# Fitting a nanobody to an Hpt domain

The surface our binder covers is built almost entirely from helices, and it mixes charged and polar side chains with aromatic and aliphatic ones. It belongs to an Hpt domain-containing protein from Raoultibacter, and the binder is a nanobody. Every structure and outcome here comes from a model's prediction, and none from an experiment.

Here is the target: MLDETQIDDLIAHGVDYRGGVERFGGNAAMFEKFIFRYLDDDHYELLVQAIEAGDAEEGFRVAHTLKGVVGNLSFASYFELLEPLTEALRAGDIDAARPLMPSVAKAHEDVTAALERTRS

And here is the starting nanobody: QVQLVESGGGLVQAGGSLRLSCAASRSDLIFAIMGWYRQAPGKQRELVADITFLGDTDYADSVKGRFTIARDNAKNTAYLQMNSLKPEDTAVYYCNADPFGSAGLNLWGQGTQVTVSS

Computed backbone of the complex, before any changes:
């Protein structure tokens, strides 16, 4: 179980902890287990690779899945940033998708760093 | 070994209904996003519907109001209820499970043919 300082750090870096626990039926232990599984997830890296390759079809598949992952984990701001990116890739528009990546990258980095600090 | 088992495809007249099932053989897939993609001859594979463990759903615009996705977490199974079928729904339907926390593992079923005759 995380203490209040750890919870505050997660919230400050994009994890809607209270909303996430509520979505898990009040099961904080299960929610806490699941957010740390994000550190082993590779969809963000696959998204970067698809964008660099100009592969909008694969980019859409991966972005759509990543949006579902971060939505389940209640990474609320990250989820919101993925919405327009996913729609650009659905439309096959790599040129519209590419400028959206810096904000997505920062959201990914923020949650990852907070999770790593908390796991120790 | 992780495995997806599909069933429920077939031939149906326009206006008819079919229900597809996809059972995942491992309990660790209960947290995967499960869904259905379809591919018609000469076309690219497209998302039809998916559902998260927590029950959030997404649908292609072309199927909204006609198709319903659901999952039974106790059976680790996703279902696609397809109503008011049209000839343009004819395709091979593929179950998909994309578990997070896996090193790029993206699982696909073998596909089931859905044919809607006019």
């Amino acid at each position: 179980m995380l203490d209040e300082t750890q919870i505050d750090d997660l919230i400050a870096h994009g994890v809607d902890y209270r909303g996430g626990v509520e979505r898990f039926g009040g099961n904080a232990a299960m929610f806490e287990k699941f957010i740390f599984r994000y550190l082993d997830d590779d969809h963000y890296e696959l998204l970067v690779q698809a964008i660099e390759a100009g592969d909008a079809e694969e980019g859409f598949r991966v972005a759509h899945t990543l949006k579902g992952v971060v939505g389940n984990l209640s990474f609320a701001s990250y989820f919101e940033l993925l919405e327009p990116l996913t729609e650009a890739l659905r439309a096959g528009d790599i040129d519209a998708a590419r400028p959206l990546m810096p904000s997505v990258a920062k959201a990914h980095e923020d949650v990852t760093a907070a999770l790593e600090r908390t796991r120790s | 070994q992780v495995q997806l088992v599909e069933s429920g495809g077939g031939l149906v007249q326009a206006g008819g209904s079919l229900r597809l099932s996809c059972a995942a053989s491992r309990s660790d897939l209960i947290f995967a996003i499960m869904g259905w993609y379809r591919q018609a001859p000469g076309k690219q594979r497209e998302l039809v519907a998916d559902i998260t463990f927590l029950g959030d759903t997404d649908y292609a615009d072309s199927v909204k109001g006609r198709f319903t996705i659901a999952r039974d977490n106790a059976k680790n199974t996703a279902y696609l209820q397809m109503n008011s079928l049209k000839p343009e729904d004819t395709a091979v339907y593929y179950c998909n499970a994309d578990p997070f926390g896996s090193a790029g593992l993206n699982l696909w079923g073998q596909g089931t043919q859905v044919t809607v005759s006019s």

We number residues sequentially along each chain, without an antibody numbering scheme. Each round alters the current lead, the best design so far, and is judged against it.

## 1. Asn106→His

We begin in the binder's CDR3. The starting design has no reliable placement on the target, so Asn106's contacts are unknown. Following Asn106→His, the binder is predicted to bind less tightly. It cannot be placed either, leaving the loss unexplained.

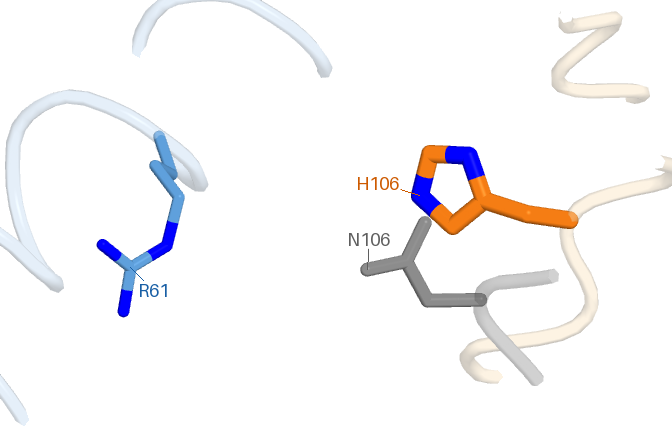
Asn106→His is shown with target Arg61, with the old side chain gray, the new one orange and the target blue. The close-ups each come from a single predicted structure, whose polar contacts are dashed; a bond that most other predictions lack is treated as absent in the text.

## 2. Asp50→Glu

Next, Asp50→Glu lengthens a CDR2 acid whose partners are likewise unknown. The change compromises predicted affinity. With the docking still uncertain, we cannot say why.

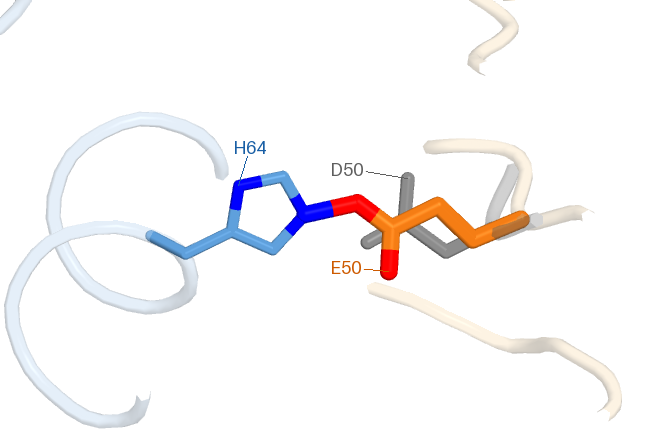
Asp50→Glu is shown with target His64.

## 3. Ile33→Lys and Phe100→Thr

Here we examine Ile33→Lys in CDR1 and Phe100→Thr in CDR3, again without known contacts. Modelled binding is diminished, and no dependable pose emerges. Losing hydrophobic surface may matter, but we cannot separate the two changes.

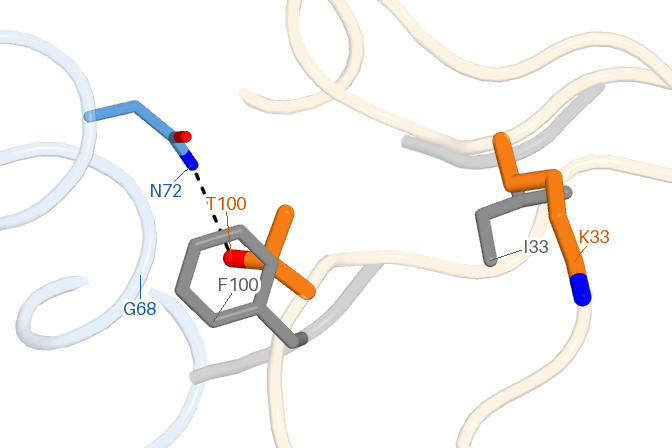
Ile33→Lys and Phe100→Thr appear with target Gly68 and Asn72, the old binder laid onto the new pose.

## 4. Phe53→Leu and Ser102→Arg

Still on the unplaced starting design, we take Phe53→Leu in CDR2 with Ser102→Arg in CDR3. Carrying both, the computed complex appears far more stable, and this becomes the current lead.

Now we have a pose: Leu53 rests against target Asn72, while Arg102 only grazes target Asp40. CDR2 may fit better, though neither change can take the credit alone.

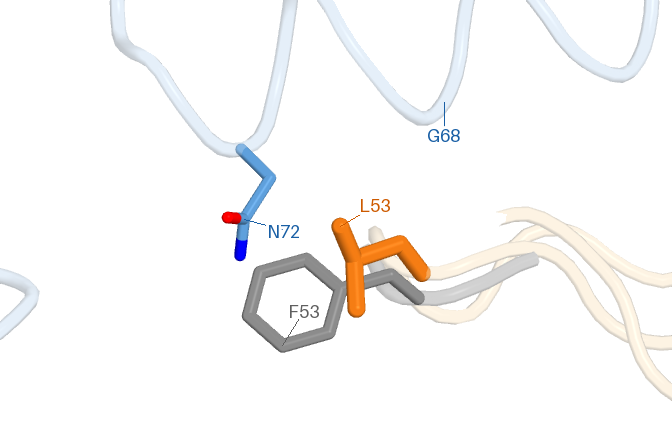
Phe53→Leu appears with target Gly68 and Asn72, the old binder laid onto the new pose.

## 5. Asp28→Tyr and Gly101→Ile

Binder Asp28 brushes target Arg37, and Gly101 hydrogen-bonds through its backbone to target Asp41. Together, Asp28→Tyr and Gly101→Ile are expected to weaken binding greatly. The placement becomes uncertain again. A branched side chain may distort CDR3, although the tyrosine could also contribute.

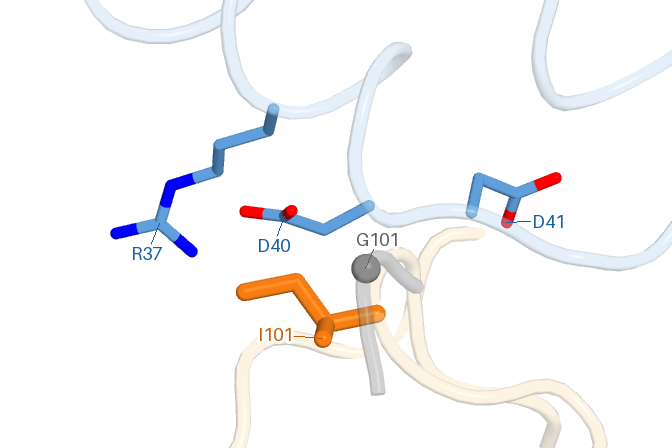
Gly101→Ile is shown with target Arg37, Asp40 and Asp41.

## 6. Leu54→His

In CDR2, Leu54 lies against target Gly68, Gly71 and Phe79. Leu54→His sharply weakens predicted binding, and no trustworthy pose remains. A flat, polar ring probably suits this nonpolar patch less well than leucine does.

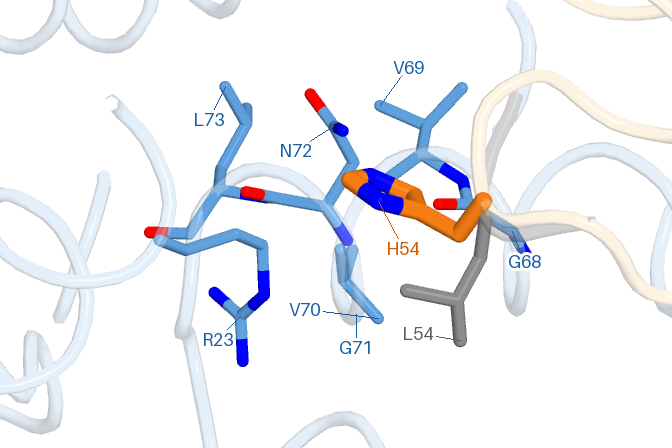
Leu54→His, laid onto the earlier pose, appears with target Arg23 and Gly68 through Leu73.

## 7. Gly101→Tyr

We return to Gly101 and its backbone bond to target Asp41. Following Gly101→Tyr alone, the binder is predicted to bind far less tightly. It loses its defined placement, as in round 5, which suggests the loop needs glycine's small size or backbone freedom here.

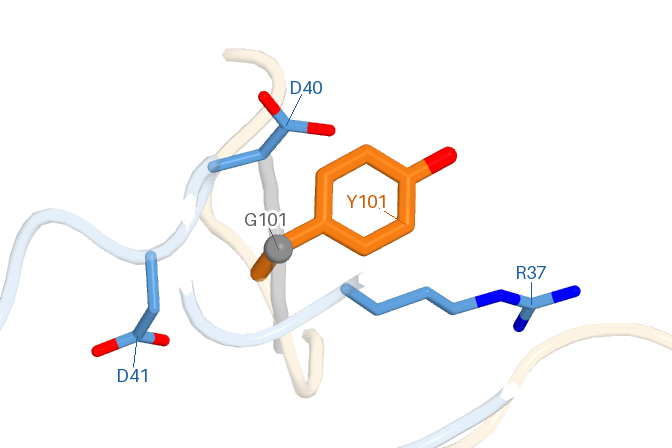
Gly101→Tyr is shown with target Arg37, Asp40 and Asp41.

## 8. Asn106→His

Asn106→His comes up again, now in a lead where Asn106 makes no lasting contact with the target. The change boosts predicted affinity, and we carry it forward.

His106 has no consistent partner either, but binder Asp58 now meets target His64, so the effect may be indirect. Notice that this same change lost in round 1: background matters.

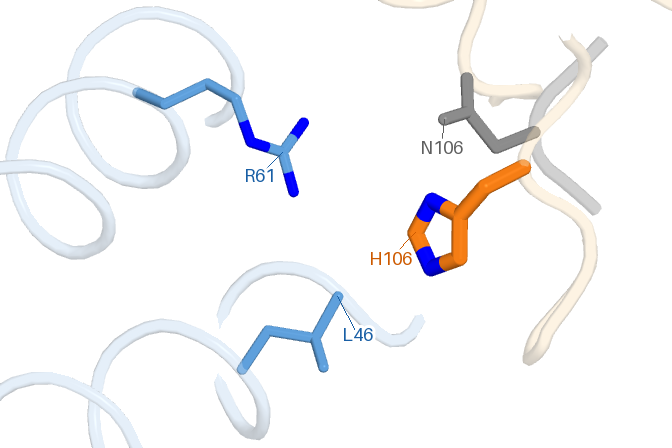
Asn106→His is shown with target Leu46 and Arg61.

## 9. His106→Tyr

Here we examine His106→Tyr, replacing that unpartnered histidine. Modelled binding is greatly diminished. Tyr106 does lean on target Arg61, so an added contact is no guarantee of progress. Perhaps the larger ring interferes with that arginine's position.

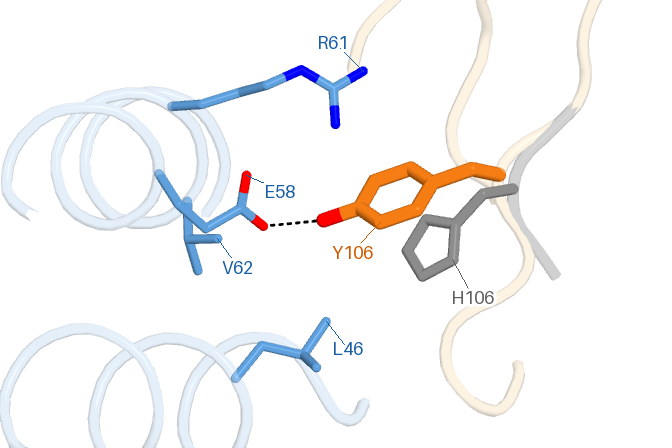
His106→Tyr is shown with target Leu46, Glu58, Arg61 and Val62.

## 10. Asp98→Trp

Asp98, in CDR3, just reaches target His43. Carrying Asp98→Trp, the computed complex appears far less stable than the current lead. No convincing pose survives, plausibly because the bulky indole has no room.

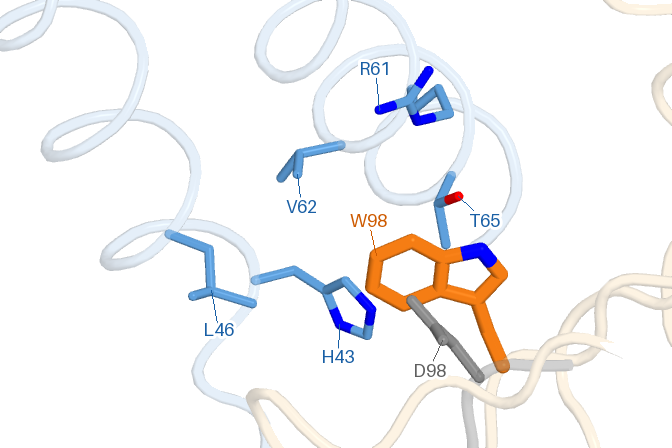
Asp98→Trp is shown with target His43, Leu46, Arg61, Val62 and Thr65.

## 11. Asp98→Glu

Asp98→Glu keeps the charge beside target His43 and adds one methylene. It is expected to weaken binding severely. Again the binder cannot be placed with confidence, suggesting that side-chain length is tightly limited here.

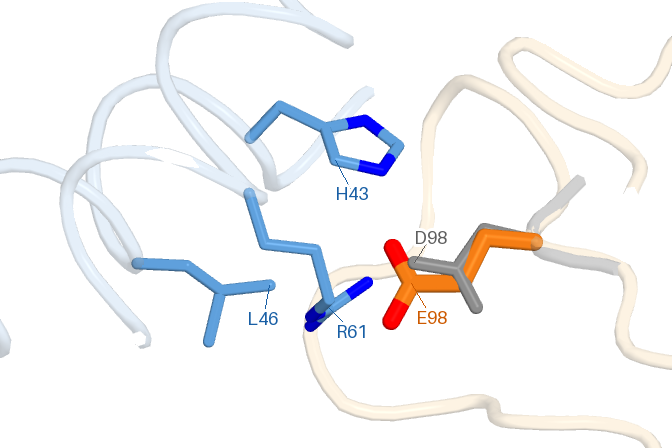
Asp98→Glu, laid onto the earlier pose, appears with target His43, Leu46 and Arg61.

## 12. Pro99→Leu

Next door, Pro99 skims target Asp41 and His43. Pro99→Leu weakens predicted binding.

Leu99 keeps those faint contacts, but the interface shifts. Binder Leu47 gains target Phe60 and His64, and binder Asp50 also meets that histidine. Binder Thr52, Leu53 and Leu54 lose their packing against target His64, Asn72 and Gly68, respectively. Leucine's bulk may make this rearrangement costly.

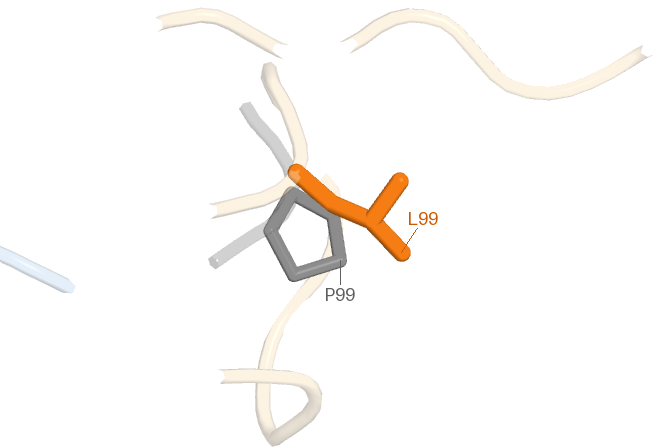
Pro99→Leu is shown, with no target residue near enough to draw.

## 13. Pro99→Gly

We start again from Pro99, lightly touching target Asp41 and His43. Following Pro99→Gly, the binder is predicted to bind far more tightly, and it becomes the current lead.

Gly99 touches the same pair just as lightly. We see the same CDR2 losses and Leu47 gains as with leucine, and framework Tyr37 now meets target Arg61. Glycine may let CDR3 settle into the shifted arrangement without a side chain to accommodate.

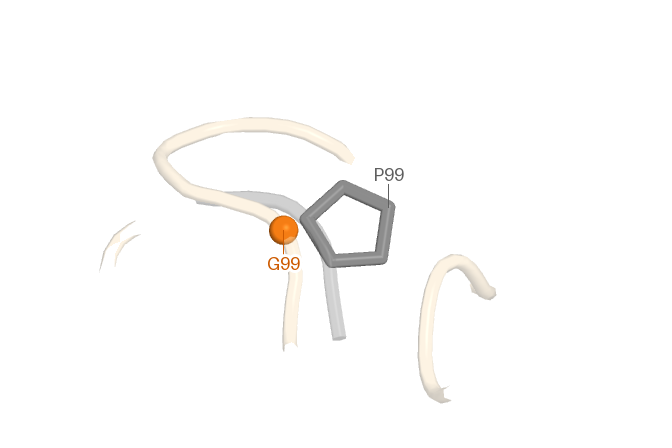
Pro99→Gly is shown, with no target residue near enough to draw.

## 14. Leu54→Tyr

Leu54 now nestles against target Arg23, Phe24 and Asn72, with a backbone hydrogen bond to that asparagine. Leu54→Tyr severely compromises predicted affinity.

Tyr54 lies on target Gly68, Gly71, Asn72 and Phe79. Binder Leu53 leaves target Phe34, and both it and binder Asp56 lose hydrogen bonds to target Asn72. The ring seems to pull CDR2 out of position.

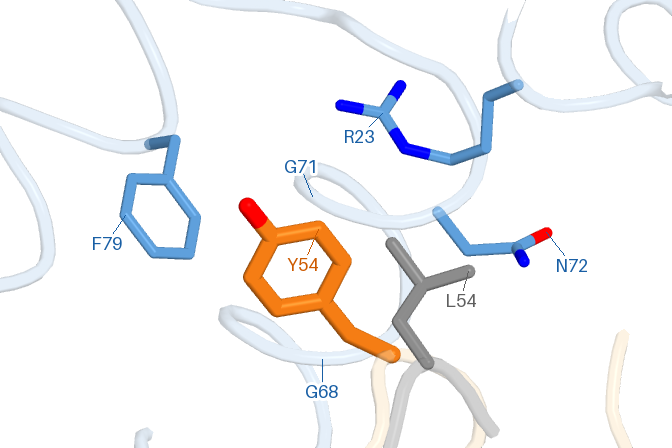
Leu54→Tyr appears with target Arg23, Gly68, Gly71, Asn72 and Phe79, the old binder laid onto the new pose.

## 15. Gly99→Tyr

Here we examine Gly99→Tyr, where glycine brushes target Asp41 and His43. Modelled binding is greatly diminished. Tyr99 only grazes target Arg37 and Asp41, and binder Leu47 loses target Phe60. As with leucine, bulk here probably burdens the loop for little return.

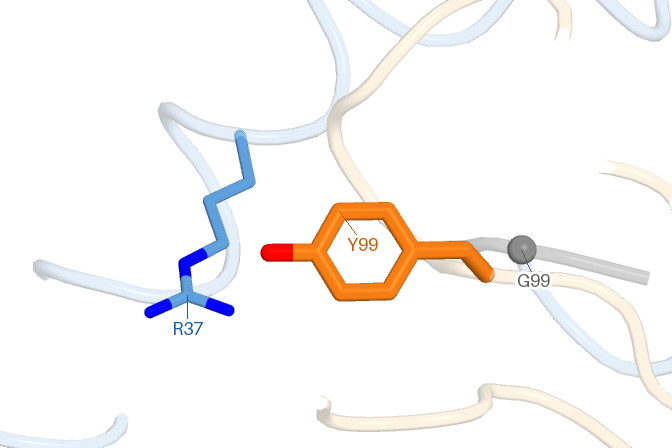
Gly99→Tyr is shown with target Arg37.

## 16. Leu53→Trp

Leu53 sits against target Phe34, and its backbone bonds to target Asn72. Carrying Leu53→Trp, the computed complex appears about as stable as the current lead, so leucine stays.

Trp53 keeps both interactions and adds target Phe24. Binder Ile30 gains target Arg37, and binder Asp98 switches its hydrogen bond from target His43 to Thr65. However, binder Tyr37 loses its packing with target Arg61, and binder Ala103 its backbone bond to target Asp40. Gains and losses may cancel.

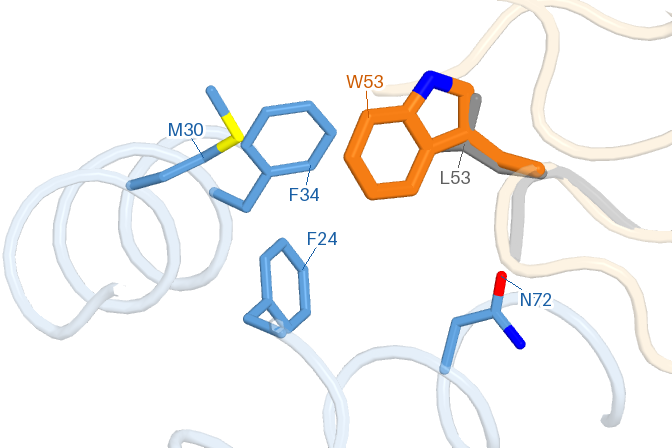
Leu53→Trp is shown with target Phe24, Met30, Phe34 and Asn72.

## 17. Leu53→Ile and Asp56→Asn

Leu53 has those same partners, while binder Asp56 forms a salt bridge with target Arg23 and a hydrogen bond to target Asn72. Leu53→Ile with Asp56→Asn is expected to weaken binding greatly.

Ile53 keeps target Phe34 but loses the backbone bond, and Asn56 keeps the hydrogen bond but loses the salt bridge. Binder Ala103's bond to target Asp40 also goes. These losses apparently outweigh new packing by binder Ile30, Phe100 and His106, though either change could be responsible.

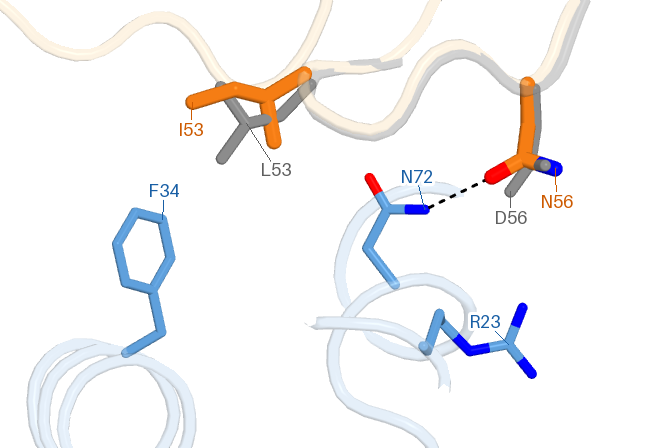
Leu53→Ile and Asp56→Asn are shown with target Arg23, Phe34 and Asn72.

## 18. Asp98→Ser

In the current lead, Asp98 hydrogen-bonds to target His43, forms a salt bridge with target Arg61 and rests on target Thr65. Asp98→Ser leaves predicted binding essentially unchanged, so aspartate stays.

Ser98 scarcely reaches those residues, while binder His106 gains packing against target Asp42. Recalling tryptophan and glutamate in an earlier lead, we can infer that compactness matters more here than charge.

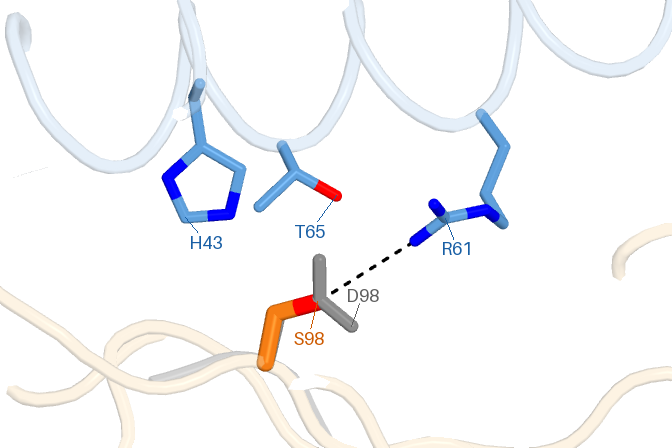
Asp98→Ser is shown with target His43, Arg61 and Thr65.

## What this target wants

The best design comes from round 13. It carries Phe53→Leu, Pro99→Gly, Ser102→Arg and Asn106→His, has a confidently modelled interface, and is predicted to bind far better than the start.

Here is its sequence: QVQLVESGGGLVQAGGSLRLSCAASRSDLIFAIMGWYRQAPGKQRELVADITLLGDTDYADSVKGRFTIARDNAKNTAYLQMNSLKPEDTAVYYCNADGFGRAGLHLWGQGTQVTVSS

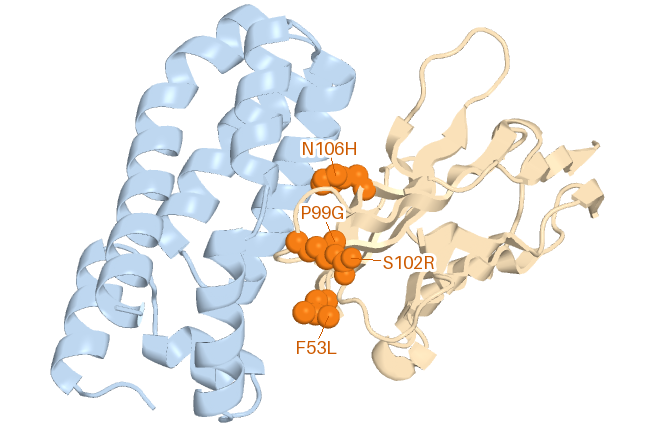
The whole complex shows the target in pale blue and the binder in pale orange, with side chains that differ from the start as orange spheres.

In CDR2, the predictions favor hydrogen bonds to target Asn72 from Thr52, Asp56 and the backbones of residues 53 and 54. Position 53 accepts leucine or tryptophan against target Phe34, while 54 prefers leucine to histidine or tyrosine. An acid at 56, facing target Arg23, looks worth keeping, though it is never changed alone.

In CDR3, they favor a short side chain at 98, glycine at 99 and 101, and histidine at 106, which ends up hydrogen-bonded to target Asp42. Binder Phe100 lies among target Phe34, Arg37, Val69 and Leu73, and the loop's backbone bonds to the target's acidic run from Asp40 to Asp42. The framework adds Leu47 against target Phe60 and His64, and Tyr37 and Trp108 against target Arg61, all untested by substitution.

Above all, the predictions disfavor extra bulk at binder positions 98, 99 and 101, tyrosine at 106, and changes that loosen CDR2's hydrogen bonds to target Asn72.